Shaping a minibinder against a Stenotrophomonas SMI1/KNR4 protein

A proline, following a pair of glycines in a loop, marks this site on an SMI1/KNR4 family protein from Stenotrophomonas. Tyrosines and leucines share the surface with scattered acidic residues. All structures here are predicted, and all changes in binding are calculated rather than measured.

The target sequence: MPQCVDDLIYVIRPYWHPSHNRPSQGLGPLEEALGRALPTDLKAFLLWSGGGQGCFPEGYMQLWEPAAIVPLNQGYQVQRYLGPDVVGFGTDGGPTLLALDYRTGLSPTVAAVDLGDLDTSCMKEVAPDFSTLLRKYLSGDITNRNLFP

The starting binder, 93 residues long: SKKKKLYKILKKKLKEYFNIFKDFKGDDDDDFFDDVLSSDDDDYDDLKKLLKLFGRLPQKISSSDDDDSDEIKNKYNNIAIDITNLLREIKKQ

Structure prediction before any mutation:
């Protein structure tokens, strides 16, 4: 449940750089291609940001543009190695994939995994949802040091 | 060996990546970059550290406001894919 994505956007703006590649047809085509619904908070954020990057005091993340999500999952071979229930949506700017983990249920958690070591046993849950992932970057609970091996 | 061949390809890709995005490198990073890429020591963790230095690239690209920035972002994504796939293949050797 996204507790007011506008509040999240307000507090994140000093650190966030949107790509502004917003899909003209909404995210329906992306969800159809993925074969699953995206979480409401991530959808709202993608519709606002069109992708982008967060440059936090001790952390960095990249949120992929909506049009790039399917091609980047294919390029990194995310589903081949992690299965159909894991969907990449960004990175830490380095070798760490940030992904939605639908293996836990219809409301996915957020996991991190080394792109050089794509194995479900190497996946680490880092947040219960996308909004909480961003709040952890803001608070410093997540840093590049504690995600990057 | 196959692993050593893969490291050679990976270092070439990292050099290509840095040359494309040279304005994002700091002076201190140039020394580390040169040391790792010219070394006969194939250190997986050093090469992952170099990849981390690319982490600021989308930020600098997004301060550009034209179609060239989309082309550069696509090049970044393609090279990042190649690099991480090579890292994964090296680890499995």

The binder's third helix lies against the target's Pro95, while its fifth runs past Leu72, Tyr76 and Leu115. Each trial alters the parent, meaning the best binder so far.

The first trial puts asparagine in place of Gln59, which rests on the target's Gln53 and Cys55, and glutamate in place of Ala80, which grazes the target's Tyr76. The calculation disfavors the pair. No reliable pose emerges; either the shorter amide or the added charge could be responsible.

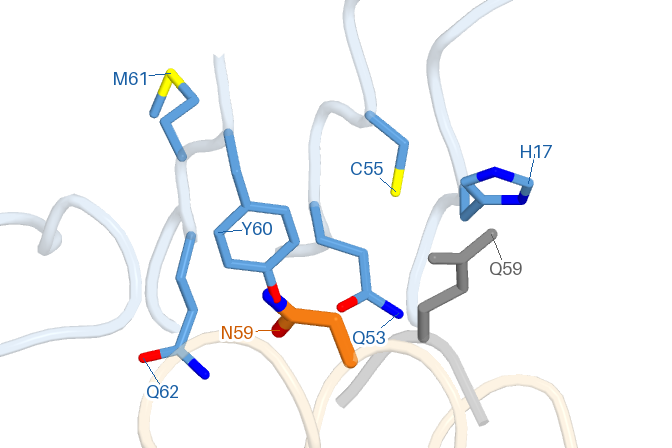
Asparagine at 59, laid onto the parent's pose near target Gln53 and Cys55, with the old side chain gray, the new orange and the target blue. Only one of the repeated predictions is pictured each time, with dashes for its possible hydrogen bonds; the text goes by what most predictions agree on, which may be fewer bonds.

Next comes isoleucine in place of Arg88, which lies against the target's Tyr81, Gly116 and Leu118 and hydrogen-bonds to the Leu115 backbone. This is predicted to diminish binding sharply, and the binder's placement becomes uncertain. A short, branched hydrocarbon presumably lacks both the reach and the hydrogen-bond donor this spot needs.

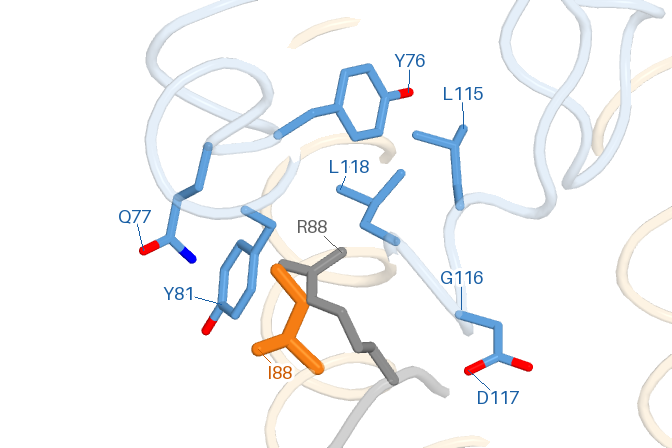
Isoleucine at 88, laid onto the parent's pose near target Tyr81, Leu115 and Leu118.

Trial three places tyrosine at Lys52, which only brushes the target's Gly93 and Gly94, and arginine at Gly55, whose backbone bonds to Gly93. The predicted effect is positive, and this becomes the parent. Tyr52 covers the target loop from Asp92 to Pro95 and hydrogen-bonds to Asp92, while Arg55 meets Tyr60 and Gly93. Glycine and proline offer a ring a good resting surface, though either substitution may supply the gain.

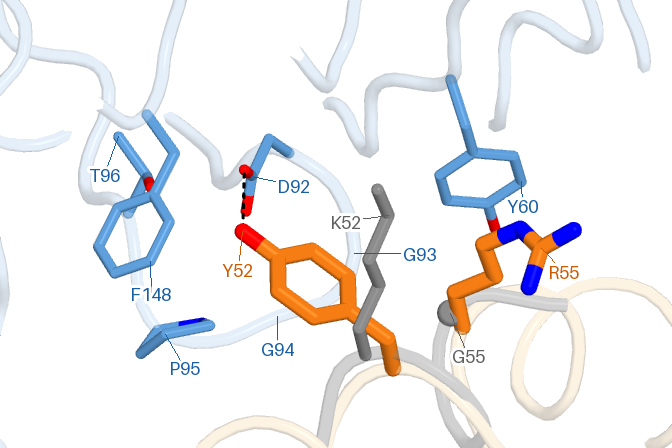
Tyrosine at 52 and arginine at 55, with target Tyr60 and Asp92 through Pro95.

The fourth trial has arginine in place of Lys73, salt-bridged to the target's Glu65, and glycine in place of Lys92, hydrogen-bonded to the target's Tyr81. Together they are expected to hurt badly. Both interactions disappear, and the third helix loses contacts with Pro95 and Asp92. Keeping the charge at 73 does not keep the bridge, and glycine may also loosen the helix end.

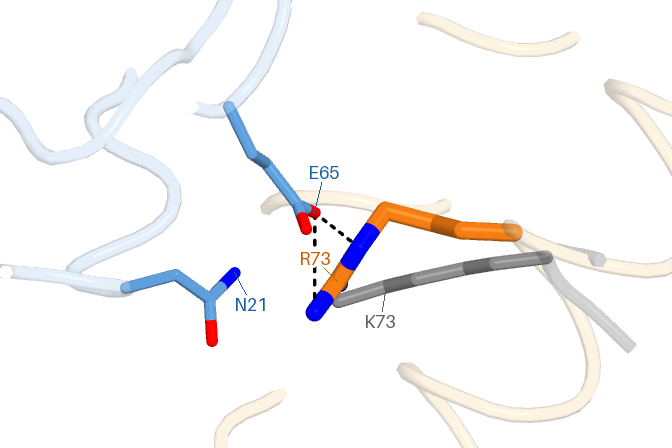
Arginine at 73, with target Asn21 and Glu65.

Trial five tries phenylalanine in place of Tyr52, the ring bonded to the target's Asp92, and aspartate in place of Glu89, which skims the target's Tyr81. The predicted effect is negative. Phe52 keeps Gly94 and Pro95 but cannot bond to Asp92, and Asp89 makes no lasting contact. The missing hydroxyl may matter in this pose, but it is not tested alone.

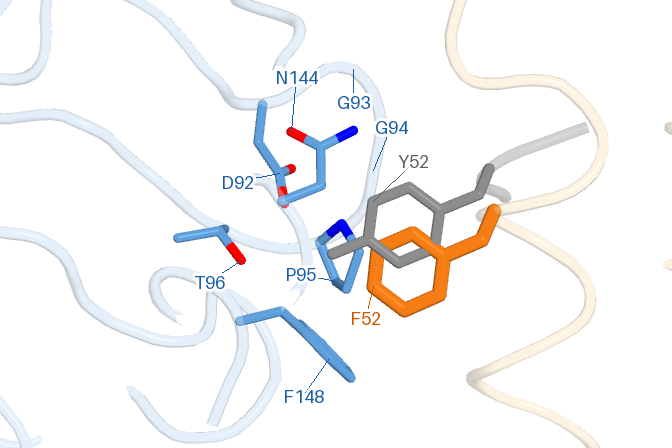
Phenylalanine at 52, with target Asp92, Gly94 and Pro95.

In trial six, arginine replaces Tyr44, marginally in contact with the target's Gly116, and phenylalanine replaces Asn77, which sits on Leu72. The calculation strongly disfavors this and yields no dependable pose. A ring beside leucine is chemically reasonable, but it may be too bulky, or Tyr44 may support the binder's fold.

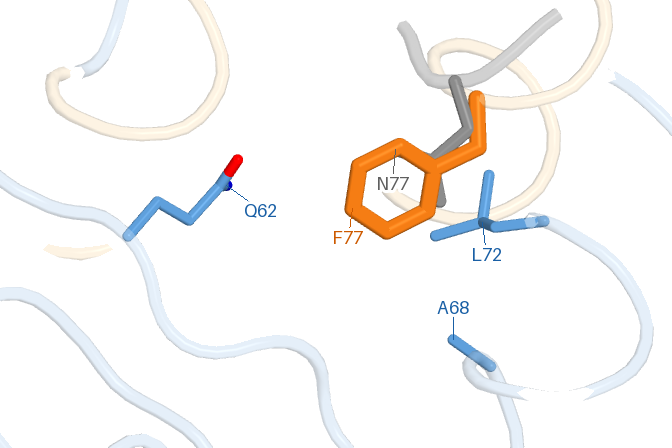
Phenylalanine at 77, with target Gln62, Ala68 and Leu72.

Trial seven introduces glutamate in place of Gln59, now hydrogen-bonded to the target's His17, and tyrosine in place of Lys91, the salt-bridge partner of the target's Asp117. Predicted binding falls steeply, with no settled arrangement of the chains. Adding an acid while removing a base plausibly suits this acid-bearing surface poorly.

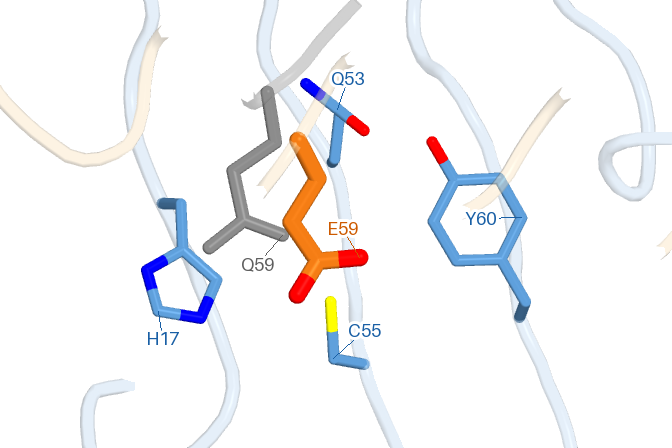
Glutamate at 59, laid onto the parent's pose near target His17 and Gln53.

The eighth trial is isoleucine in place of Leu14, a first-helix residue with no sustained target contact. It is expected to hurt. Isoleucine also stays clear of the target, so contacts offer no explanation; its weaker preference for helices might.

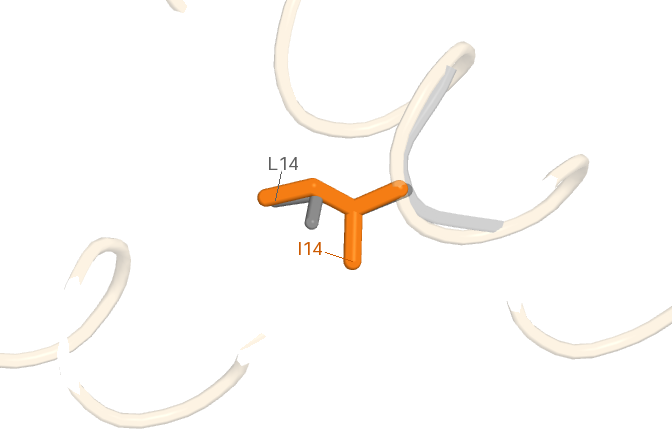
Isoleucine at 14, with no target residue near enough to draw.

Trial nine puts serine in place of Leu51, which leans on the target's Pro95. The calculation favors it, making a new parent. Serine has no steady contact, but the pose shifts: the binder's Arg56 reaches Gly93, and Leu57 and Ser62 gain backbone hydrogen bonds to the target's Gln53 and Ser19. Tyr52 lets go of Asp92. The smaller side chain seems to let the binder settle differently.

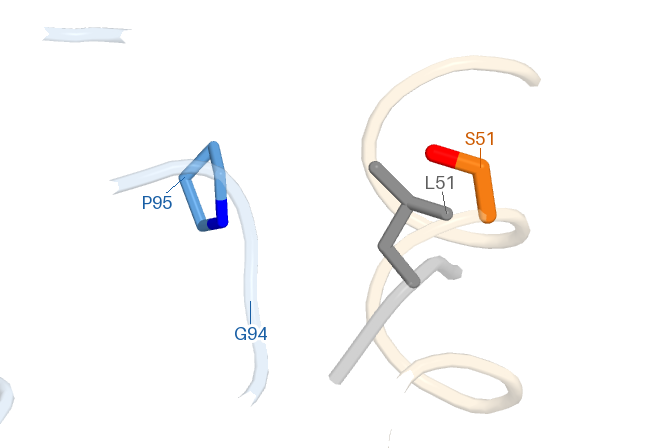
Serine at 51, with target Gly94 and Pro95.

Trial ten revisits phenylalanine in place of Tyr52, now resting only on the target's Pro95, with serine in place of Asp65, at the fringe of Ser19 and His20. The pair is predicted to boost binding and is carried forward. Phe52 spans the target's Gly94, Pro95 and Leu115, while Ser65 stays peripheral. With the Asp92 bond already gone, dropping the hydroxyl may now cost nothing, though removing the acid could also help.

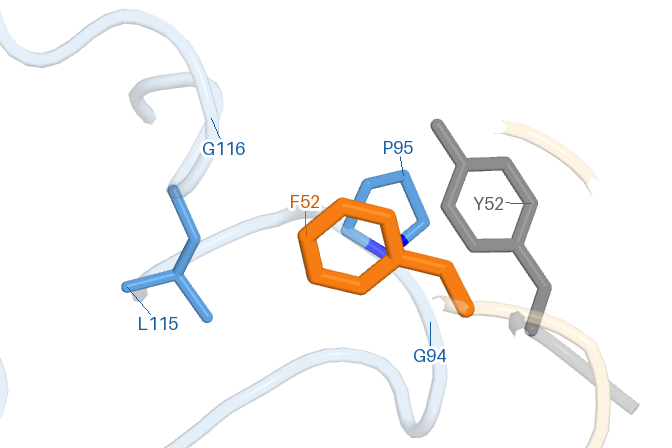
Phenylalanine at 52, with target Gly94, Pro95 and Leu115.

Trial eleven combines histidine in place of Tyr44, still just grazing the target's Gly116, with tyrosine in place of Phe52, the ring between Pro95 and Leu115. The predicted effect is strongly negative. Without a trustworthy pose, the returning hydroxyl and the loss of Tyr44 cannot be told apart.

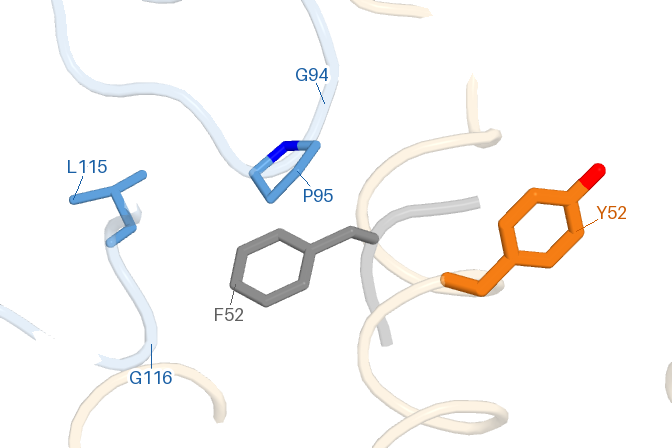
Tyrosine at 52, laid onto the parent's pose near target Pro95 and Leu115.

The twelfth trial has methionine in place of Thr84, which contacts the target's Tyr76 and Leu115, and lysine in place of Arg88, now bonded to both their backbones. This is disfavored by the calculation. Lysine preserves those bonds and methionine reaches Pro95, but the pose moves, drawing the binder's Phe52 off Gly94 and Leu115. Methionine may be competing for the ring's space.

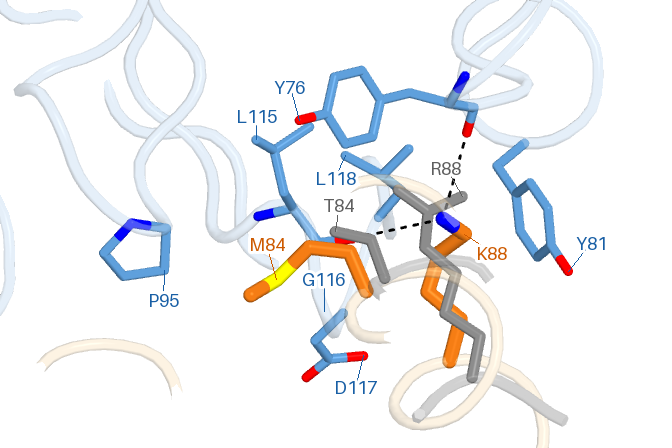
Methionine at 84 and lysine at 88, with target Tyr76, Pro95 and Leu115.

In trial thirteen, serine takes the place of Gln59, bonded to the target's His17, and methionine that of Ile81, nestled against Leu72, Gly75 and Tyr76. These are expected to hurt considerably. Ser59 touches His17 without the hydrogen bond, and Met81 misses Leu72. Both original side chains probably fit their partners better.

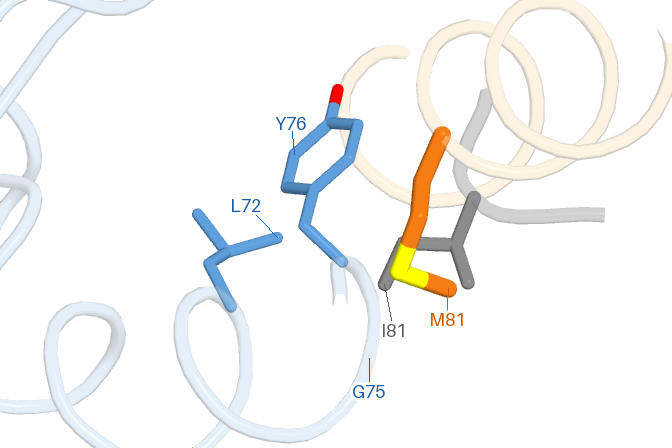
Methionine at 81, with target Leu72, Gly75 and Tyr76.

Trial fourteen pairs tyrosine in place of Phe52, on the target's Gly94, Pro95 and Leu115, with glutamate in place of Lys92, which bonds to Tyr81 but sits near the like-charged Arg80. Binding is predicted to diminish greatly. Tyr52 retains only Pro95, and Glu92 loses the hydrogen bond. Those losses apparently outweigh any relief of repulsion.

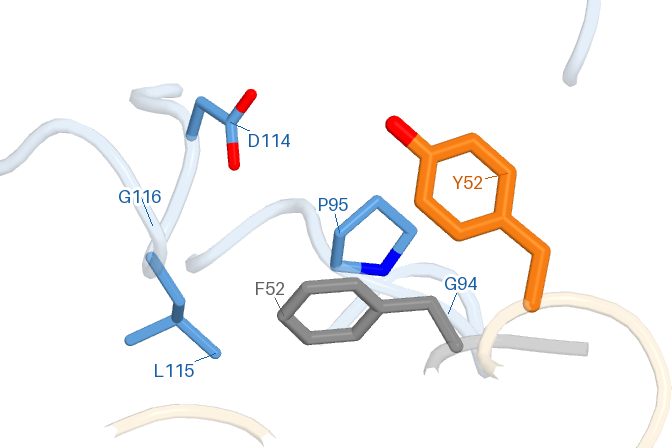
Tyrosine at 52, with target Gly94, Pro95 and Leu115.

Trial fifteen puts methionine in place of Arg56, which lies on the target's Tyr60 and Gly93, and glutamate in place of Lys91, paired with Asp117. The calculation heavily disfavors the combination and finds no convincing pose. Glutamate would face an acid where lysine made a salt bridge, a likely penalty, though losing Arg56 may contribute.

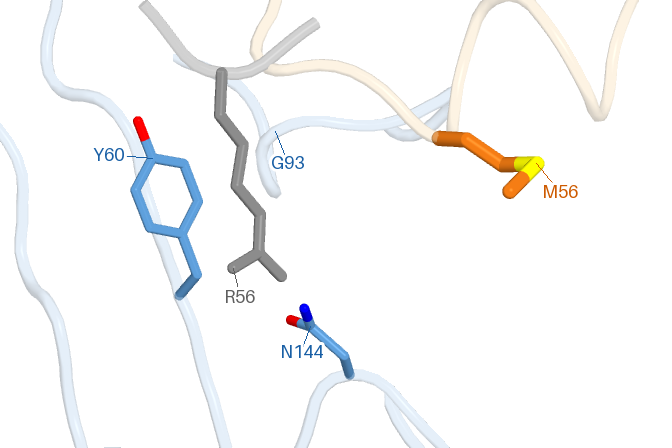
Methionine at 56, laid onto the parent's pose near target Tyr60 and Gly93.

The best design is therefore that of trial ten, carrying Ser51, Phe52, Arg55 and Ser65. Its interface is confidently modelled, and its predicted binding is far better than the starting binder's.

The final sequence: SKKKKLYKILKKKLKEYFNIFKDFKGDDDDDFFDDVLSSDDDDYDDLKKLSFLFRRLPQKISSSSDDDSDEIKNKYNNIAIDITNLLREIKKQ

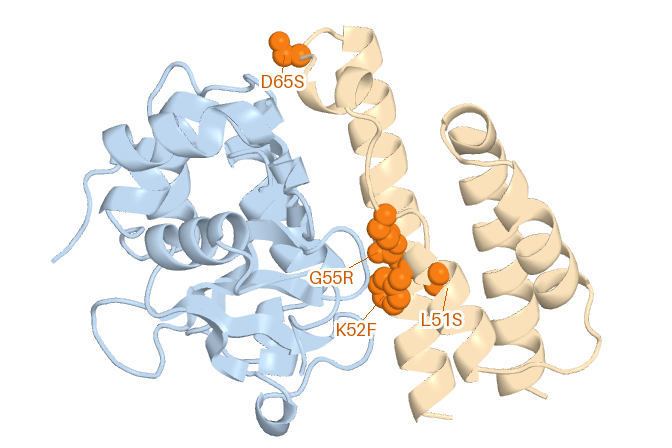
The final complex, with target pale blue, binder pale orange and changed side chains as orange spheres.

For this target, the predictions favor an aromatic ring at binder position 52 over the Pro95 loop, preferably phenylalanine once position 51 is small. Along the fifth helix they favor compact side chains, Asn77, Ile81 and Thr84, against the target's Leu72, Tyr76 and Leu115, and a long hydrogen-bond donor, arginine, at 88. Binder lysines at 48, 73 and 91 answer the target's Asp114, Glu65 and Asp117, and Lys92 bonds to Tyr81. Arginines at 55 and 56 engage the target's tyrosines, while Gln59 and Ser62 supply neutral hydrogen bonds to His17 and Gln53.

The predictions argue against isoleucine at 88 and, less firmly because these came in pairs, against acids at 59, 91 or 92, a shorter side chain at 59, and larger or longer ones at 77, 81 and 84.